Student: The target is the bacterial large ribosomal subunit protein uL22: MEALARAKNVKISSQKAKLVMDLIRGRNYGEAREILRYTNKRAAGLVFKVLESARANAEQLAEQDNVLVDVDELWVKECFADTGTTKHRRRVRPAPMGRAYRERRHYSHLTVVVSSEKPGNGAGKKESSTETEQ

The starting minibinder is: GEYDEYMEEHQREVRRFDIAFLTRQIRRAIRFLRNVIRNPGPDAPAEIRRLLRILRRSIRDLRRVLA

Structure prediction before any mutation:
Amino acid sequence: MEALARAKNVKISSQKAKLVMDLIRGRNYGEAREILRYTNKRAAGLVFKVLESARANAEQLAEQDNVLVDVDELWVKECFADTGTTKHRRRVRPAPMGRAYRERRHYSHLTVVVSSEKPGNGAGKKESSTETEQ
Amino acid sequence: GEYDEYMEEHQREVRRFDIAFLTRQIRRAIRFLRNVIRNPGPDAPAEIRRLLRILRRSIRDLRRVLA
Repeated sequence: MEALARAKNVKISSQKAKLVMDLIRGRNYGEAREILRYTNKRAAGLVFKVLESARANAEQLAEQDNVLVDVDELWVKECFADTGTTKHRRRVRPAPMGRAYRERRHYSHLTVVVSSEKPGNGAGKKESSTETEQ
Repeated sequence: GEYDEYMEEHQREVRRFDIAFLTRQIRRAIRFLRNVIRNPGPDAPAEIRRLLRILRRSIRDLRRVLA
């Protein structure tokens, strides 16, 4: 069983989010939560919320099959941060460099995937994709 | 200092998530147990044992968070 959650347009650079996500990728859900609990980075709080949403989606999917998911069996299968595609970032429309460049706001899309199955089997058709608002 | 205030707020938020999750997990485990006892299948003994393990763990963890 596999479930994902995504937070779009989070105000954090993808590089900063990636560093935190690298700490939890491949780890058991409980370990990932402990790592995020004690990581003194703003990105850790943002990733924590997405991880919790992914776990909640897994619980919802399992309940549709009349099964109580054991969160000790969940692990972070994949997590990544994509750079947001804002027009300010992708446009070559010139703004005066010194004045407009302060719009260097980094936005990212954060995705976390949790699974209860061992790697290499069970490509699930039963995944639940739920976007979480801020 | 200010860094202490940030970590306190983060820990407070994590605690709120834990309480909500553990409370829901306890309710779900009890519901699943009731259903298995009411309509036992061939794997009922093993399923009951599994659900009790989850329930006991969730209660223990909730008590720890509330302490």

How does it sit?

Tutor: Its first helix runs from target Asn40 past Phe48 to the loop around Leu68, and its second lies along target Leu68 to Asp72. All structures and binding changes here come from computational modelling, not measurement.

Student: What do aspartate in place of Tyr6 and phenylalanine in place of Ala29 do to the binder?

Tutor: Predicted affinity decreases. Tyr6 originally rests on target Asn40 and hydrogen-bonds to the Lys41 backbone, while Ala29 grazes target Leu68. The mutant cannot be placed reliably, so its contacts are unknown.

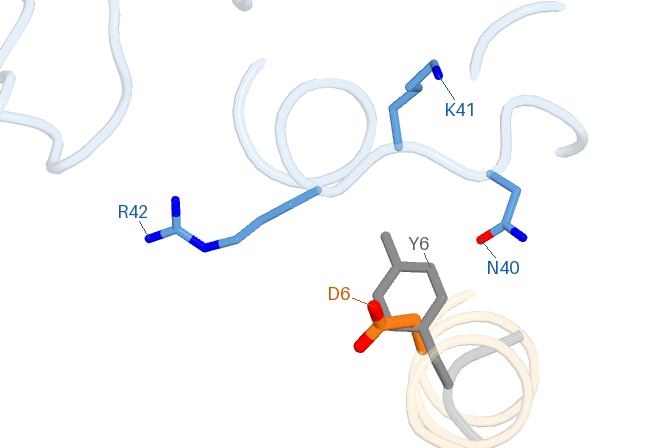
Aspartate in place of Tyr6, overlaid on the earlier pose, with the old side chain gray, the new orange, and target Asn40, Lys41 and Arg42 blue. In every panel, a dashed line is a polar contact in that particular model; only those that persist from model to model count as bonds in the text.

Student: And tyrosine in place of Ile54, with serine in place of Arg57?

Tutor: Computed binding goes down sharply. In the template, our best design so far, Ile54 packs against target Leu68 and Asp70, and Arg57 pairs with target Asp70 and Asp72. No dependable pose emerges, but serine cannot supply those salt bridges.

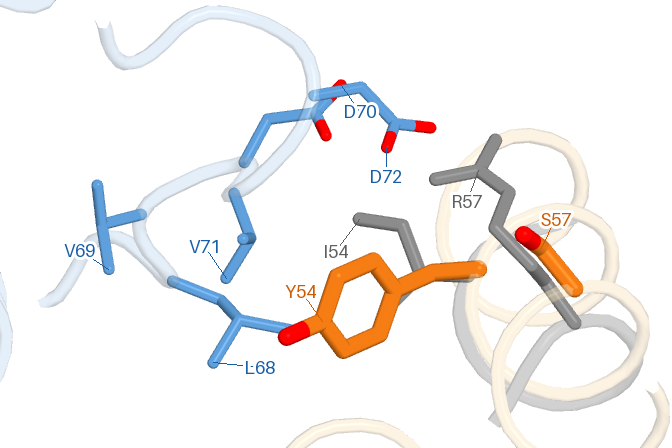
Tyrosine in place of Ile54 and serine in place of Arg57, beside target Leu68 to Asp72.

Student: What about asparagine in place of Phe32?

Tutor: Predicted binding is weaker. The ring covers target Asn66, Val67 and Leu68. A small polar amide probably covers that loop poorly, though its placement is uncertain.

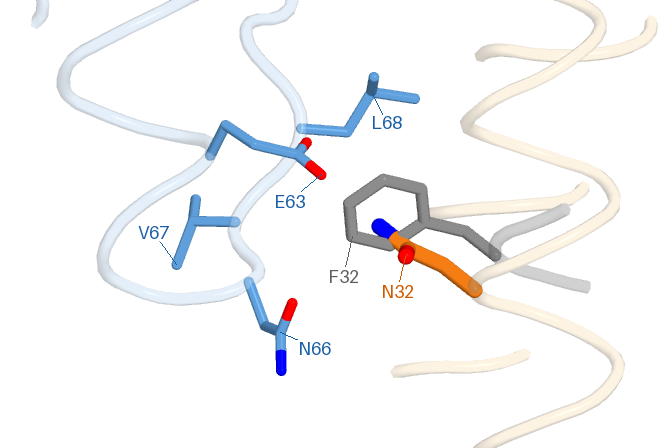
Asparagine in place of Phe32, near target Asn66, Val67 and Leu68.

Student: Asparagine in place of Gln11, plus arginine in place of Ala29?

Tutor: The predicted effect is strongly negative. Gln11 only brushes target Arg37 and Tyr38, as Ala29 does target Leu68. Arginine might crowd the loop, but without a trustworthy pose that is conjecture.

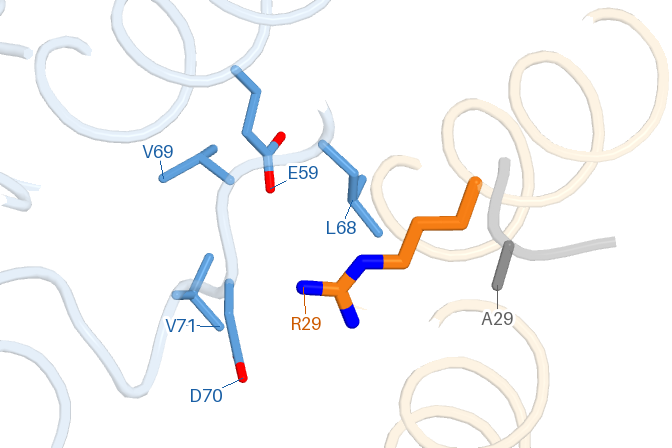
Arginine in place of Ala29, near target Glu59 and Leu68 to Val71.

Student: Tyrosine in place of Phe21 and isoleucine in place of Phe32?

Tutor: These are expected to reduce affinity. Phe21 lies against target Arg55, Glu59 and Val71, and Phe32 against the target loop. An added hydroxyl or a lost ring could disturb either patch; the new arrangement is unresolved.

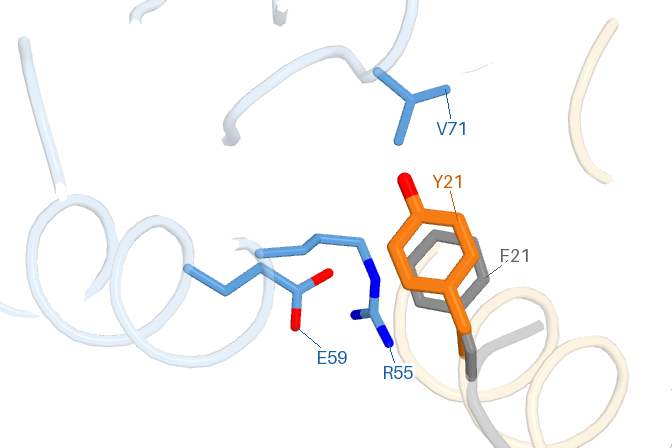
Tyrosine in place of Phe21, beside target Arg55, Glu59 and Val71.

Student: How about tryptophan in place of Tyr6, with glutamate in place of Arg50?

Tutor: Computed binding goes down, with no reliable pose. Arg50 donates a hydrogen bond to the target Leu68 backbone, which glutamate cannot do. Tryptophan may also fit poorly against target Asn40.

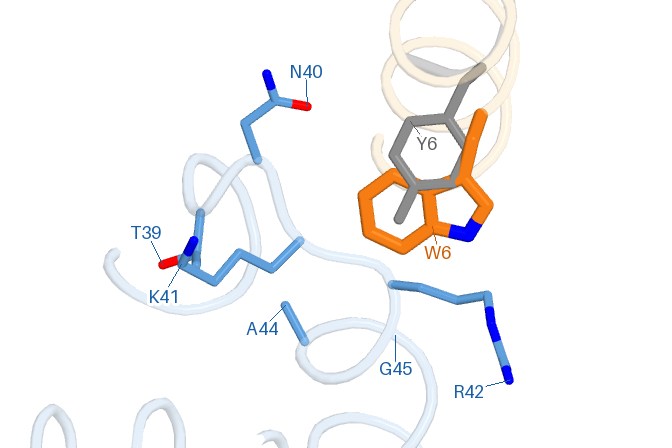
Tryptophan in place of Tyr6, near target Asn40 and Lys41.

Student: And isoleucine in place of Arg50, alone?

Tutor: Predicted affinity decreases. The geometry is uncertain, but isoleucine also lacks a side-chain donor for target Leu68, suggesting that this bond or the positive charge matters.

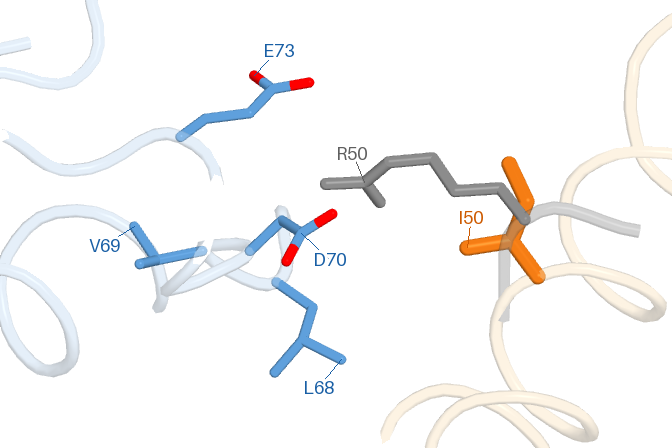
Isoleucine in place of Arg50, near target Leu68 and Glu73.

Student: Leucine in place of Arg28, and glutamate in place of Ile54?

Tutor: The predicted effect is negative. Leucine cannot keep Arg28's salt bridges to target Glu59 and Glu63, and glutamate could repel target Asp70. Both are inferences, since the mutant has no clear placement.

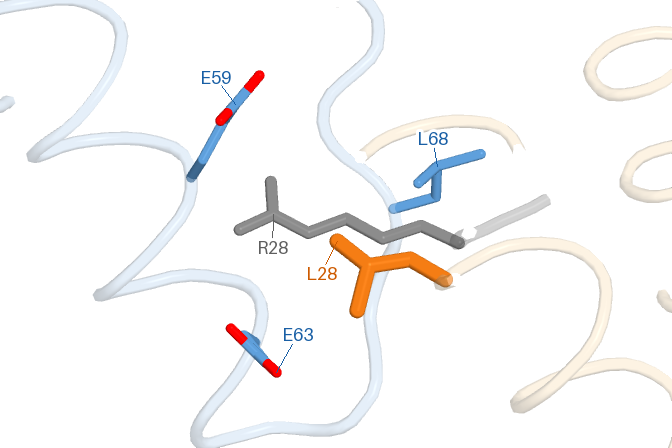
Leucine in place of Arg28, beside target Glu59, Glu63 and Leu68.

Student: Histidine in place of Tyr6, and arginine in place of Asp61?

Tutor: Predicted affinity increases, and this becomes the template. His6 gives up tyrosine's contacts, while position 61, previously unengaged, gains a salt bridge to target Asp72. Matching that charge plausibly helps, though the mutations are not separated.

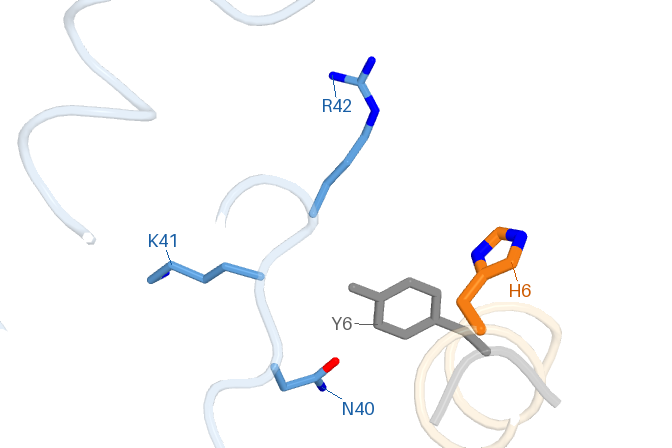
Histidine in place of Tyr6, near target Asn40, Lys41 and Arg42.

Student: What of tryptophan in place of Ala29, with alanine in place of Arg61?

Tutor: Predicted binding is far weaker, and the pose is unsettled. Alanine cannot pair with target Asp72, and tryptophan may be too bulky beside target Leu68.

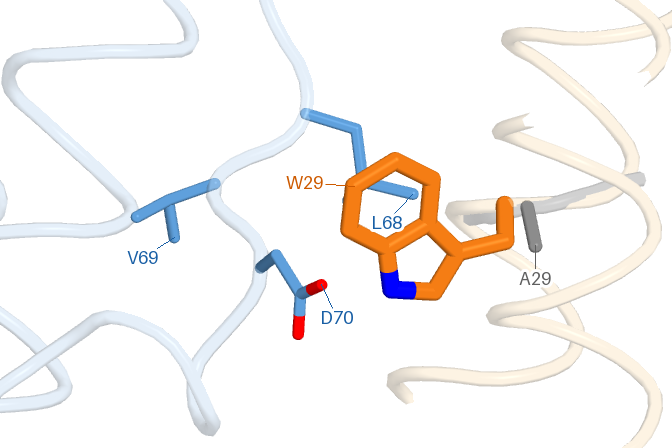
Tryptophan in place of Ala29, overlaid on the earlier pose near target Leu68 to Asp70.

Student: Serine in place of Asp18, glutamine in place of Phe21 and aspartate in place of Arg61?

Tutor: Computed binding is about unchanged, so the template stays. Ser18 trades salt bridges with target Arg33 and Arg37 for a hydrogen bond to Arg33. Gln21 keeps target Arg55 but leaves Val71 to binder Gln25, and Asp61 faces the like charge of target Asp72. These contacts don't explain the tie, which cautions against calling Arg61 essential.

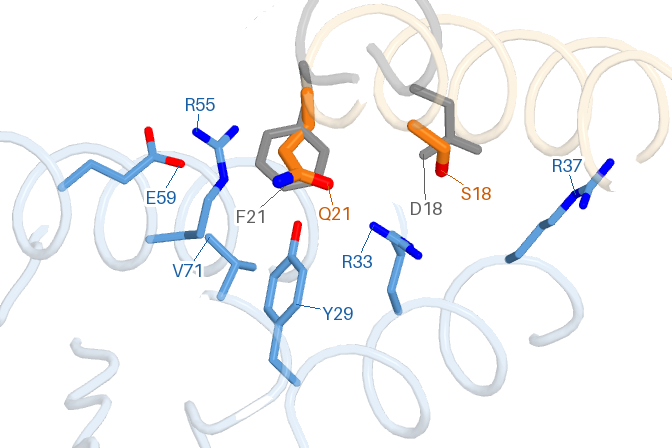
Glutamine in place of Phe21 and serine in place of Asp18, near target Arg33, Arg37 and Arg55.

Student: Glutamate in place of Gln11, glutamine in place of Arg50 and serine in place of Leu51?

Tutor: Predicted affinity decreases greatly. Position 11 loses the template's hydrogen bond to the target Arg37 backbone. At target Leu68, Arg50's bond and Leu51's packing fade to glancing contacts, and binder Arg28 lets go, so the loop seems less well held. Target Arg37 also loses its salt bridge to binder Asp18, though its backbone gains a bond from binder His10.

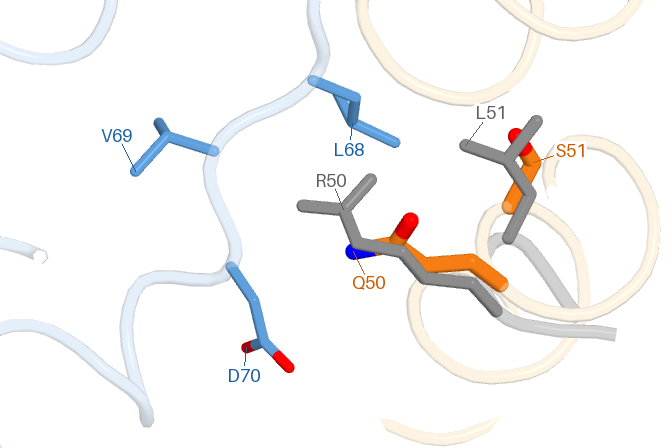
Glutamine in place of Arg50 and serine in place of Leu51, beside target Leu68 to Asp70.

Student: And serine in place of Met7, with aspartate in place of Glu13?

Tutor: This pair is expected to reduce affinity. Met7 lies across target Tyr38, Thr39 and Asn40, whereas serine just skims Asn40. Asp13 loses the salt bridge to target Lys49 despite keeping its charge. Both replacements are probably too short.

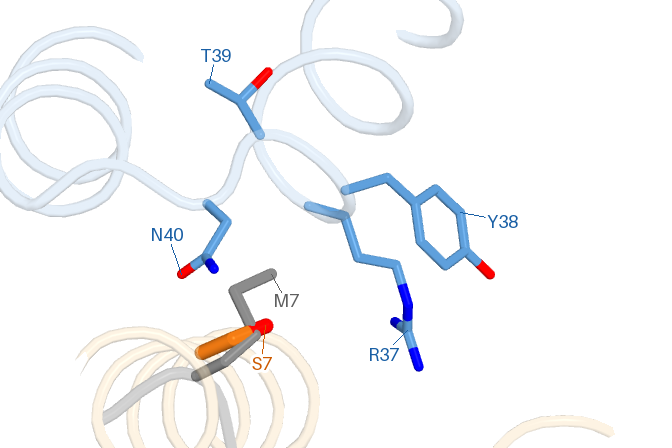
Serine in place of Met7, near target Arg37 to Asn40.

Student: What does methionine in place of Phe21 do?

Tutor: Computed binding goes up, and the mutation joins the template. Methionine keeps target Arg55 and exchanges Val71 for target Tyr29, while binder Phe17 gains packing on target Glu52. A flexible hydrophobic chain may fit here better than a rigid ring.

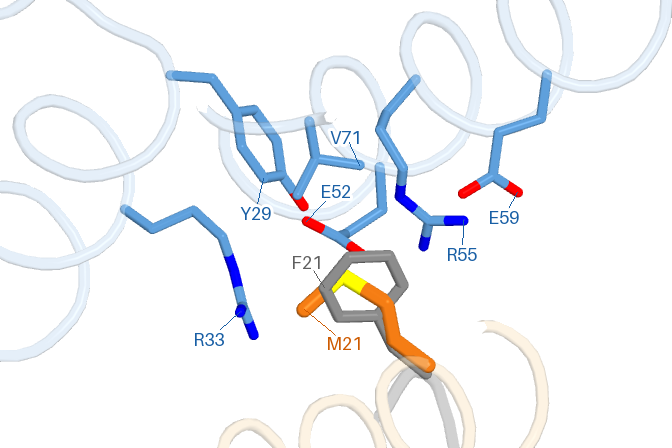
Methionine in place of Phe21, near target Tyr29, Arg55 and Val71.

Student: Glutamine in place of Asn35?

Tutor: The predicted effect is roughly neutral, so Asn35 stays. It has no steady partner, and the longer amide scarcely reaches target Asn66.

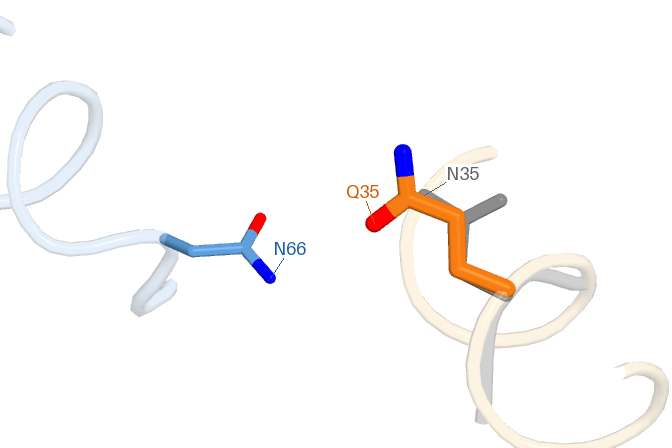
Glutamine in place of Asn35, near target Asn66.

Student: Lysine in place of His6, and proline in place of Glu13?

Tutor: Predicted binding is much weaker. His6's faint contacts and the salt bridge to target Lys49 disappear. The pose shifts, taking binder Met7 off target Tyr38 and Asn40 and breaking binder His10's bond to the target Leu36 backbone. Proline may distort the helix.

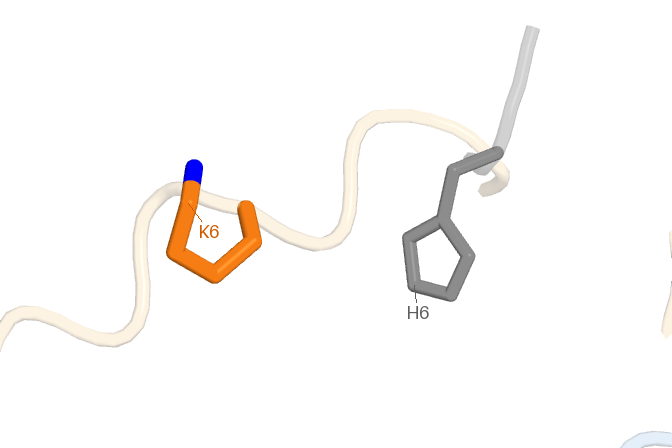
Lysine in place of His6, with the old binder overlaid on the new pose and no target residue close enough to draw.

Student: Proline in place of Glu2, tyrosine in place of Phe17 and arginine in place of Val36?

Tutor: The predicted effect is positive, and all three enter the template. Tyr17 rests on target Phe48 and Glu52 just as phenylalanine does, and the other positions have no steady contact before or after. The contacts leave this gain unexplained.

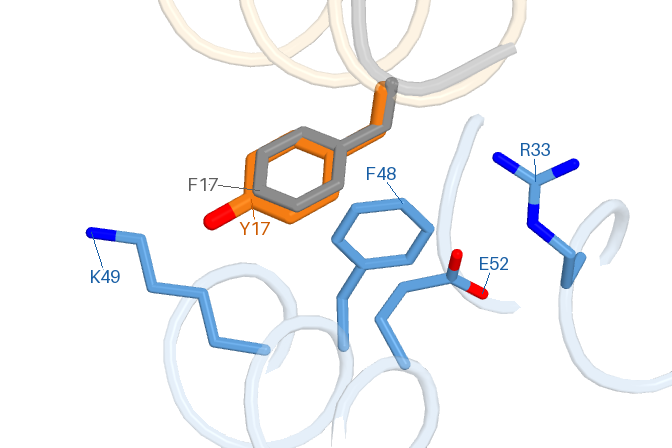
Tyrosine in place of Phe17, beside target Phe48 and Glu52.

Student: Tyrosine in place of His6, phenylalanine in place of Met21 and glutamine in place of Arg24?

Tutor: Computed binding goes down. Tyr6 regains packing on target Asn40, but Phe21 swaps target Tyr29 for Val71, and Gln24 loses the salt bridge to target Glu59. Binder Tyr17 and Gln25 also leave target Glu52 and Val71, respectively. This fits the earlier preference for methionine, though the lost charge may contribute.

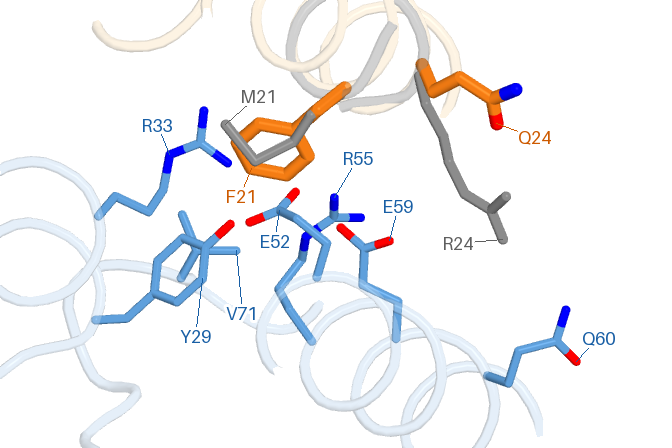
Phenylalanine in place of Met21 and glutamine in place of Arg24, near target Tyr29, Arg55 and Glu59.

Student: Which design comes out best?

Tutor: The template carrying Pro2, His6, Tyr17, Met21, Arg36 and Arg61, whose predicted binding is far stronger than the starting design's: GPYDEHMEEHQREVRRYDIAMLTRQIRRAIRFLRNRIRNPGPDAPAEIRRLLRILRRSIRRLRRVLA

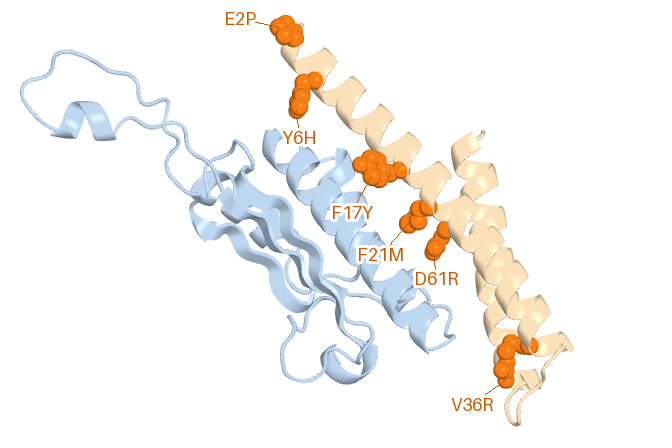
The final complex, with the target pale blue, the binder pale orange and side chains differing from the start as orange spheres.

Student: So what does this target want?

Tutor: The predictions favor surrounding target Leu68 with the binder's hydrophobic Phe32, Leu51 and Ile54, plus a hydrogen bond from Arg50. Along the first helix, they favor long hydrophobic side chains at 7 and 21, an aromatic at 17, and a glutamate at 13 that reaches target Lys49. Binder arginines at 24, 28 and 31 complement target Glu59 and Glu63, while those at 57 and 61 meet the target's Asp70 and Asp72 patch.

Single mutations support Met21, Phe32 and Arg50; the rest is inferred from combined mutations or contacts. The predictions suggest avoiding bulk at binder position 29, proline in mid-helix, and small polar or acidic replacements around target Leu68.